Substitutions in a nanobody against a Tianweitania DUF982 protein

An arginine on one of the target's helices lay at the heart of the site, within reach of both CDR1 and CDR3 of the starting nanobody. The target was a DUF982 domain-containing protein from an unclassified Tianweitania. All structures and binding outcomes here were computed, not measured.

Target sequence: MITTDAFYIPVPLPTGPDTKRDIRTLSEMHEFLSGWPCVRVSPSYEAARRTCSAARAGRLSVEQARRALLTFAQSADFLGYKHPAMPRTGQQ

Starting nanobody sequence: EVQLLESGGGLVQPGGSLRLSCAASGRSISSYIMAWFRQAPGKERELVSEILSNGYTSYADSVKGRFTISRDNSKNTLYLQMNSLKPEDTAVYYCNAFRVTSAGFDFYWGQGTLVTVSS

Folding the sequences together gives this model.
């Protein structure tokens, strides 16, 4: 069954120095986490994968998975981009 | 265990302001994602705003520019400054704490505080 898996608030994650990707759904969360390097697995990554799988199966809420993604993003230091002061490329 | 106690709700006219507080006890909120949810009569509970332990914030589109979430870890308290209030903001506002643990999650809800915006 295809159901809505949309987040209340998209999670903007950096994919490069000046590149962001809004993660808006459980499917996009799954894709992002599937591309994560094995050498950087952490407890917060494992929780994000586990909760995403459970939410896709209907065992947890979509918002619980989204907040686990936020926890992972924080532990990986991705969320320092919320208000960039100088959005210039090429600066050190 | 964390206990959450909201306050600051009340009756206010459109265009007015209120500041909600959520006092936490039992454990420091510093490691939690803190959030405000709201539920209007006949509607589903919705996320209003959240703040992470590193200070990152996000807001529902309907409140951006009008509401400001903040926390004071030394007072173990979460705040929501609500400006330019509209009748659509009428709801019970709930404080929420969420943290991933090795065994699963910690999450806690407050009992809610009523905000009524009407002329």
């Amino acid at each position: 069954m295809i159901t809505t898996d949309a987040f209340y608030i998209p999670v903007p994650l950096p994919t490069g120095p000046d590149t962001k990707r809004d993660i808006r759904t459980l499917s996009e969360m799954h894709e992002f986490l599937s591309g994560w390097p094995c050498v950087r697995v952490s407890p917060s990554y494992e929780a994000a994968r586990r909760t995403c799988s459970a939410a896709r199966a209907g065992r947890l809420s979509v918002e619980q998975a989204r907040r686990a993604l936020l926890t992972f993003a924080q532990s990986a230091d991705f969320l320092g981009y919320k208000h960039p002061a100088m959005p210039r490329t090429g600066q050190q | 265990e964390v206990q959450l106690l909201e306050s600051g709700g009340g009756l206010v006219q459109p265009g007015g302001s209120l500041r909600l507080s959520c006092a936490a006890s039992g454990r420091s909120i510093s490691s939690y994602i803190m959030a405000w949810f709201r539920q209007a009569p006949g509607k589903e509970r919705e996320l209003v705003s959240e703040i992470l332990s590193n200070g990152y914030t996000s807001y529902a589109d309907s409140v951006k520019g009008r509401f400001t979430i903040s926390r004071d870890n030394s007072k173990n308290t979460l705040y929501l400054q609500m400006n330019s209030l509209k009748p659509e903001d009428t709801a019970v506002y709930y404080c929420n704490a969420f943290r991933v643990t090795s065994a699963g999650f910690d999450f806690y809800w407050g009992q809610g505080t009523l905000v009524t915006v009407s002329s």

Numbering ran sequentially along each chain, without an antibody numbering scheme. The arginine was target R67, flanked along its helix by R66, L70, T71 and Q74, with target Y8, I9 and L79 in loops. Each round applied substitutions to the parent, the best nanobody up to that point.

Round 1 combined I33L in CDR1, S53A in CDR2 and N96K in CDR3, and predicted affinity fell sharply. No reliable pose emerged. In the parent, I33 and N96 had hydrogen-bonded to target R67, and S53 to target Q74. Alanine lacks serine's hydroxyl, and lysine would bring a positive charge near the arginine, so either could have contributed.

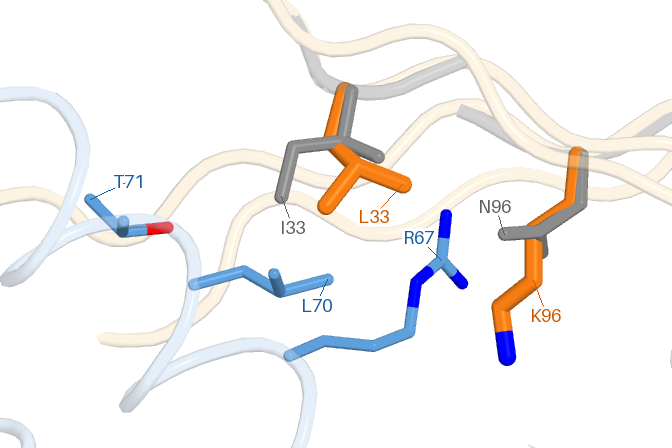
I33L and N96K overlaid on the parent's pose near target R67, L70 and T71, with old side chains gray, new ones orange and target residues blue. Here and below, any dashes link polar atoms that lie close in one sampled model; only those that persist from model to model count as bonds in the text.

The round 2 variant, L52Y, T57W and Y59V in CDR2, was predicted to be strongly affinity-lowering, and its placement was uncertain. Binder L52 had rested against target L70 and Q74, while T57 and Y59 made little contact. Tyrosine may have fitted the leucine's space poorly, though the other changes could have disturbed the loop.

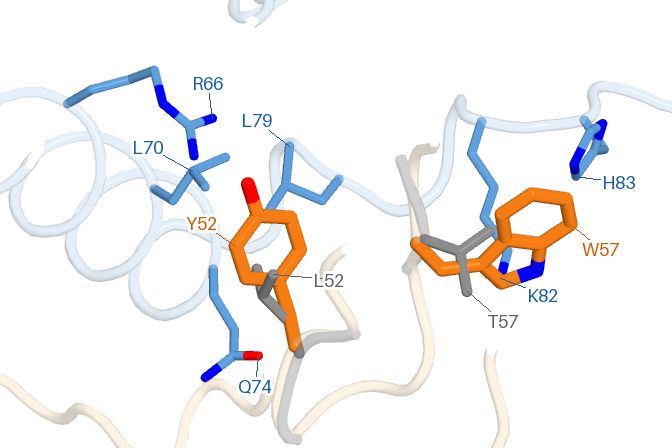
L52Y and T57W overlaid on the parent's pose near target L70, Q74 and L79.

Round 3 paired I33W with T101Q in CDR3. All told, the variant was expected to bind far more weakly, and it found no dependable pose. Binder I33 had lain against target R67, whereas T101 only grazed target R50. The much larger tryptophan may have required rearrangement, but its share of the loss was unknown.

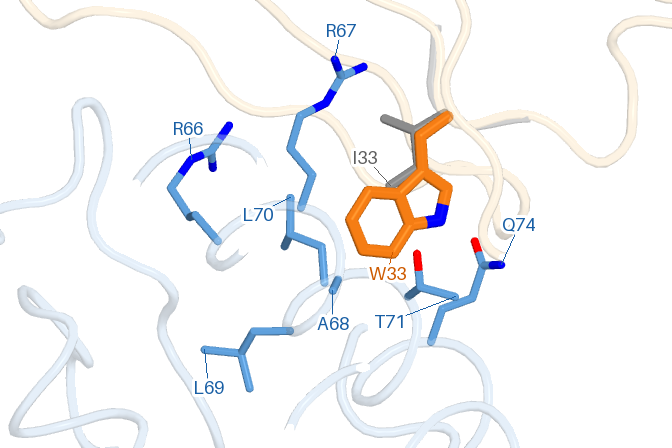
I33W overlaid on the parent's pose near target R67, L70, T71 and Q74.

In round 4, L52Q, G55L and S58G in CDR2 greatly weakened modelled binding. The complex could not be placed with confidence. Glutamine made the side chain facing target L70 polar, and glycine removed the one touching target I9. Binder G55 had no stable contact, but replacing a loop glycine can strain a turn.

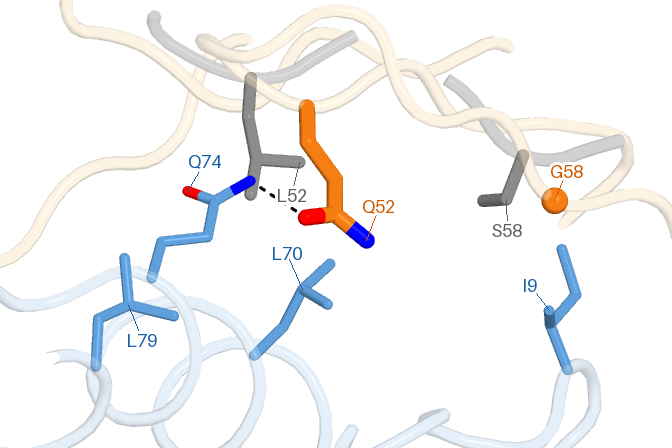
L52Q and S58G with target I9, L70, Q74 and L79.

Round 5, T57E in CDR2 with F98T in CDR3, amounted to an upgrade in predicted binding. Binder T98 still lay against target R67, as phenylalanine had, and added a hydrogen bond to it. Position 57 made no lasting contact before or after. The new bond may have helped, as may an added negative charge near an arginine-bearing site. This variant became the parent.

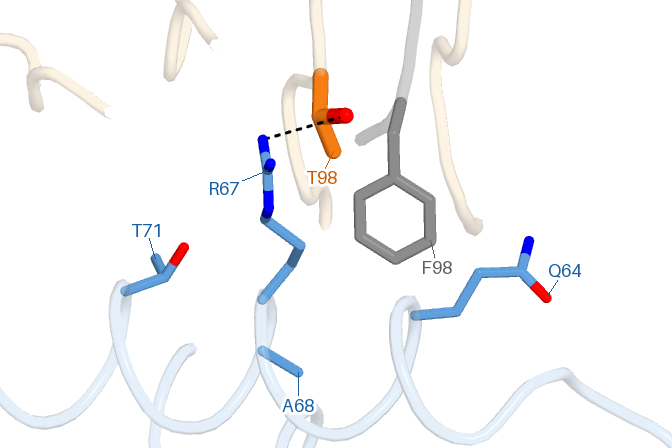
F98T with target Q64, R67, A68 and T71.

Swapping in L52G and Y56W in round 6 left a much weaker predicted binder, with no trustworthy pose. These CDR2 positions had covered target L70, Q74 and L79. Glycine stripped away a hydrophobic side chain while tryptophan enlarged its neighbor, and either might have spoiled the fit.

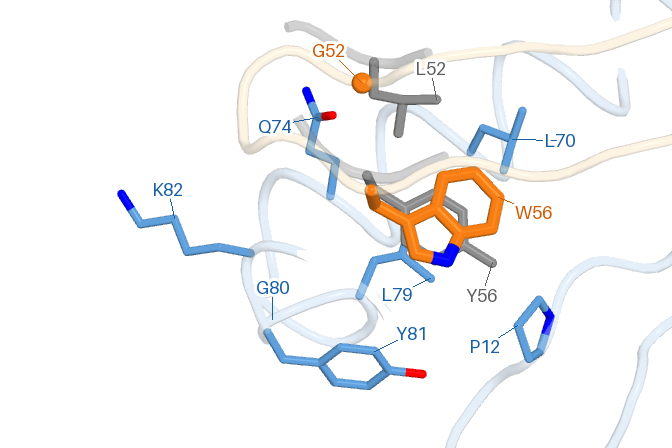
Y56W and L52G with target L70, Q74, L79 and K82.

Round 7 brought T98F, V100I and F107E into CDR3, and together they raised predicted affinity. The restored F98 gave up the hydrogen bond but lay against both Q64 and R67 of the target. Binder I100 kept valine's contacts with target A68 and T71 and reached A47 in place of R67. Binder E107 hydrogen-bonded to target Q64, where phenylalanine had made no regular contact. Better packing and the new bond plausibly outweighed the losses, which included binder F105's contact with target T51. This became the parent, with E57 retained.

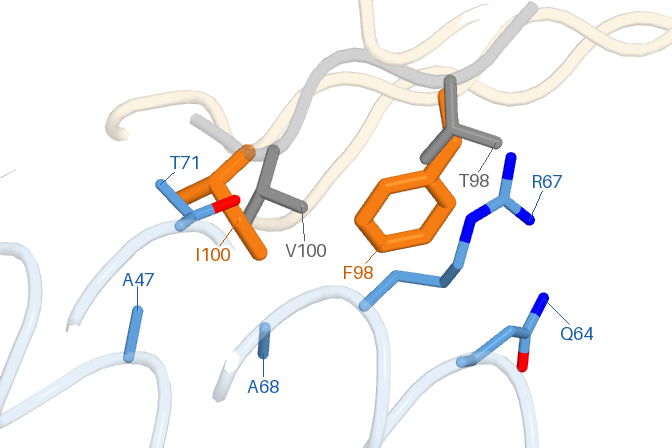
V100I and T98F with target A47, Q64, R67, A68 and T71.

The round 8 variant, A35M in CDR1 with E50D and S58N in CDR2, came out as affinity-lowering in the prediction. Binder M35 gained packing against target R67, and N58 kept serine's contact with target I9. However, E50 had formed salt bridges to target R66 and R67, and D50 held only R66 while staying near the like-charged target E63. Aspartate was probably too short to span both arginines.

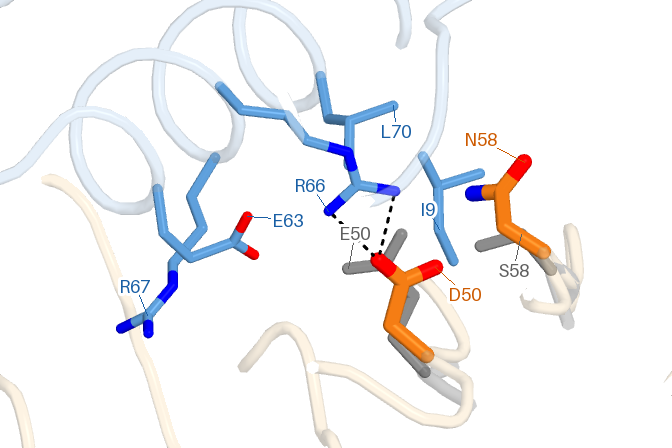
E50D and S58N with target I9, E63, R66 and R67.

Round 9 introduced S53T, Y59N and E107R, and overall the variant was modelled to bind much more weakly. Binder R107 only brushed target Q64, losing glutamate's hydrogen bond and perhaps being repelled by the nearby R67 of the target. Binder T53 kept a side-chain bond to target Q74, but the backbone bonds from positions 53 and 54 disappeared. Position 59 stayed marginal. Binder I33 and F37 also lost their packing on target R67 and E63, suggesting a wider shift.

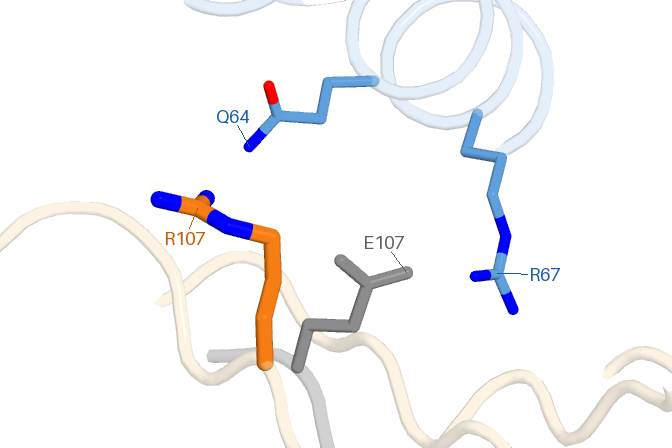
E107R with target Q64 and R67.

In round 10, Y56I and F105R severely weakened predicted binding and gave no convincing pose. Binder Y56 had covered target L79 and K82, and F105 in CDR3 had covered target L60 and Q64. Both rings were lost at once, and arginine would be an unlikely partner for a leucine patch.

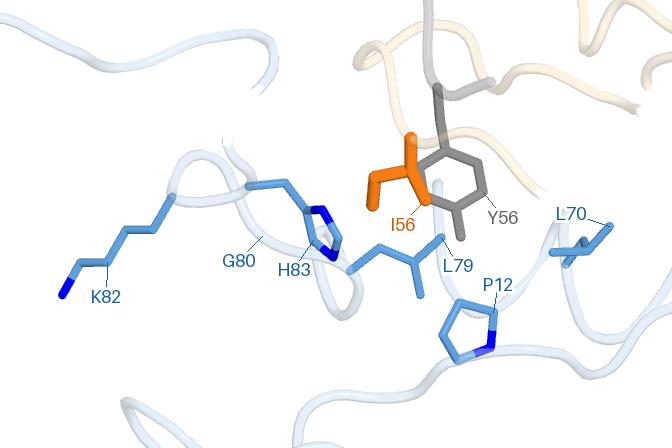
Y56I with target L70, L79 and K82.

Round 11, N54S with Y56L, was a downgrade to expected binding. Binder S54 kept asparagine's contacts with target Q74 and added a hydrogen bond. Binder L56 still touched target L79 but no longer K82, while L52 slipped off target L70 and F37 off target E63. The lost packing seemed to outweigh both the extra bond and the separation of binder E50 from target E63.

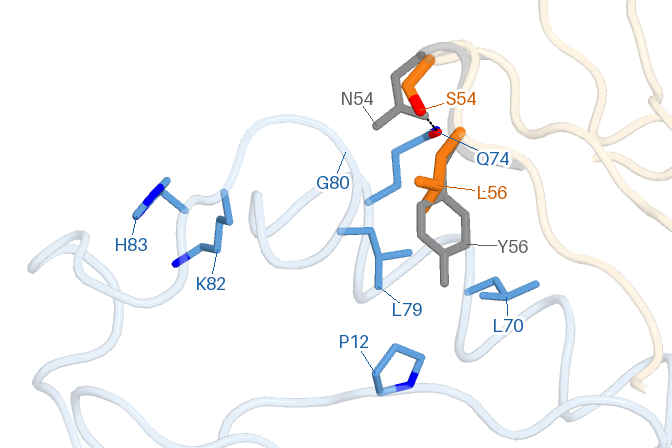
Y56L and N54S with target L70, Q74, L79 and K82.

Putting in I33W and I100V in round 12 left a weaker binder by prediction. Binder W33 lay against target L70, T71 and Q74 instead of R67. Meanwhile binder E50 lost its salt bridge to target R67, and L52 and S53 lost contacts with target Q74, as though the ring had displaced them. The smaller V100 lost target A47 and A68 and scarcely reached T71.

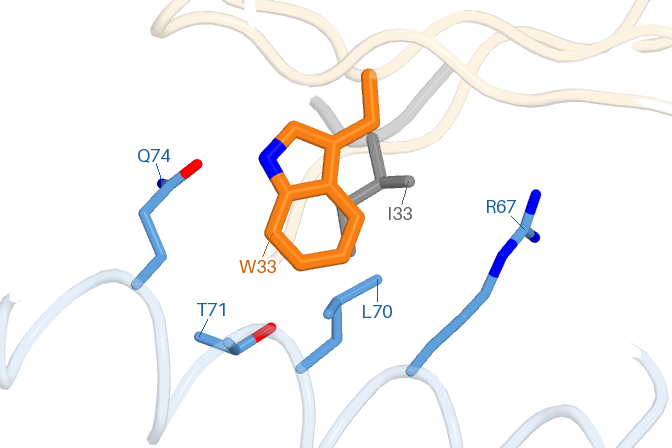
I33W with target R67, L70, T71 and Q74.

Round 13 combined I33V, F98I and I100L, which lowered computed affinity steeply. Binder V33 traded packing on target R67 for a backbone hydrogen bond, and I98 kept R67 but lost target Q64. Binder L100 touched the same residues as isoleucine, and F105 regained target T51. Thinner packing around the arginine may have mattered, but these modest changes did not explain so large a drop.

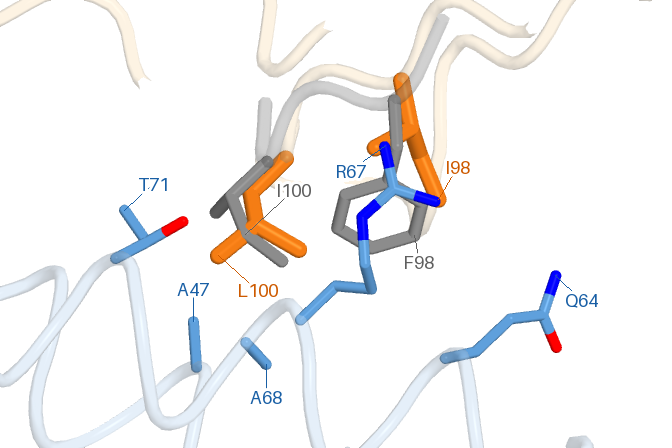
I100L and F98I with target A47, Q64, R67, A68 and T71.

The round 14 variant, I100F with E107A, was modelled as heavily affinity-lowering. Binder F100 kept target A68 and T71 but touched R67 instead of A47, and A107 could not hydrogen-bond to target Q64. Binder I33 and F37 again lost their packing. The ring may have suited the small alanines poorly, though its effect was inseparable from the loss of glutamate.

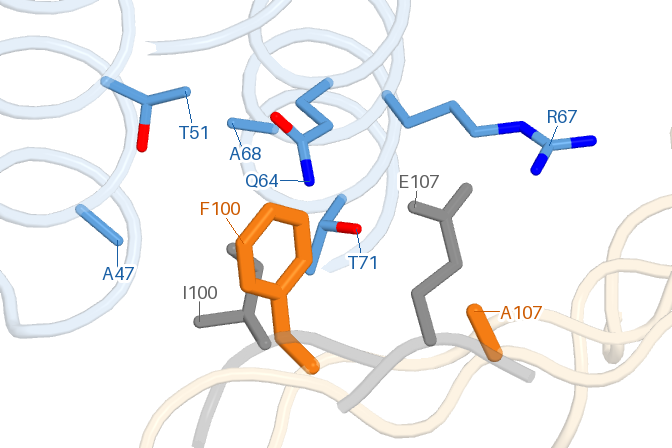
I100F and E107A with target A47, Q64, R67, A68 and T71.

Round 15 paired Y59R with F98L, and on balance the variant was predicted to bind more weakly. Position 59 still only skimmed target I9. Binder L98 kept target R67 but lost Q64, and I100 lost target T71. A regained backbone bond from binder I33 to target R67 and contact from F105 to target T51 apparently did not compensate. Leucine, like isoleucine, seemed to lack the ring's reach.

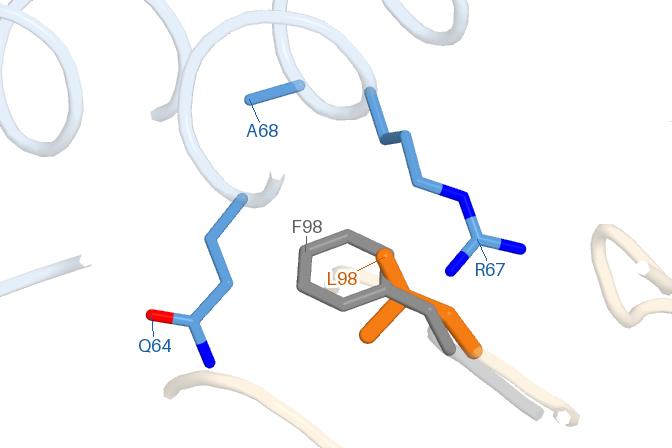
F98L with target Q64, R67 and A68.

In round 16, I100N and E107P weakened expected binding drastically. The polar N100 kept target T71 but left A47 and A68, and proline lost the bond to target Q64. Binder Y56 picked up target P12, but I33 and F37 lost their packing, as in the other variants that replaced E107. That recurrence suggested the glutamate helped to steady the pose.

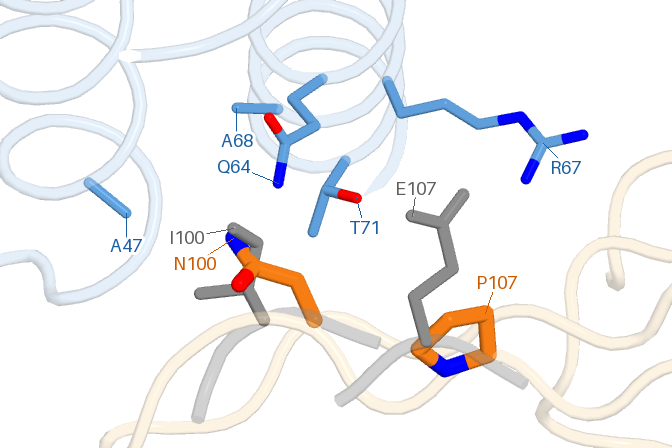
I100N and E107P with target A47, Q64, R67, A68 and T71.

Round 17, with I33F, N54S and Y56L, was a step down in predicted binding. Like tryptophan, F33 left target R67 for L70, T71 and Q74, and binder L52 lost Q74. Binder S54 again added a bond to target Q74, and L56 again lost target K82. Those two had already lowered the prediction together, so the ring's own effect remained unclear.

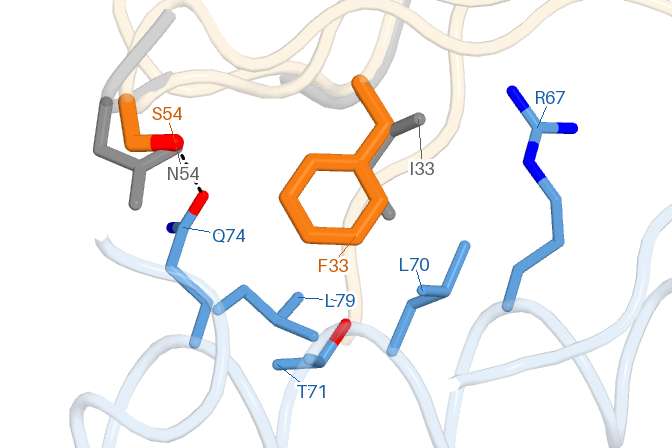
I33F and N54S with target R67, L70, T71, Q74 and L79.

The best design overall came from round 7 and differed from the start by T57E, V100I and F107E. It was predicted to bind far better than the start, with moderate confidence in its interface.

Final nanobody sequence: EVQLLESGGGLVQPGGSLRLSCAASGRSISSYIMAWFRQAPGKERELVSEILSNGYESYADSVKGRFTISRDNSKNTLYLQMNSLKPEDTAVYYCNAFRITSAGFDEYWGQGTLVTVSS

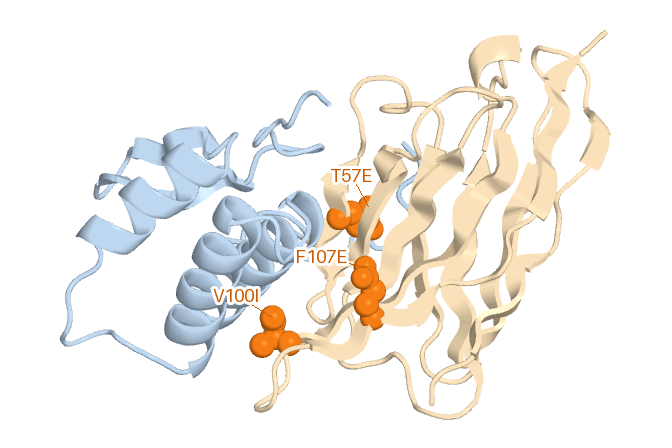
The final complex, with the target pale blue, the binder pale orange and side chains that differ from the start as orange spheres.

Since no substitution was tested alone, the preferences were inferences. Around target R66 and R67, the predictions favored a long acidic side chain at binder position 50, a hydrogen-bonding asparagine at 96 and isoleucine at 33. Phenylalanine at 98 spanned target Q64 and R67, although threonine there also featured in an improved design. They favored isoleucine at 100 against target A47, A68 and T71, glutamate at 107 as a hydrogen-bond partner for target Q64, and the hydrophobic F105 over target L60.

In CDR2, the predictions favored leucine at 52 against target L70, the polar S53 and N54 beside target Q74, and tyrosine at 56 across target L79 and K82. Framework residues F37, R45, E46 and L47 met the target loop bearing Y8 and I9, and were never varied. The changes to avoid, by prediction, were rings at 33, a shorter acid at 50, aliphatic replacements at 56 and 98, loss of the glutamate at 107, and added positive charge near the target's arginines.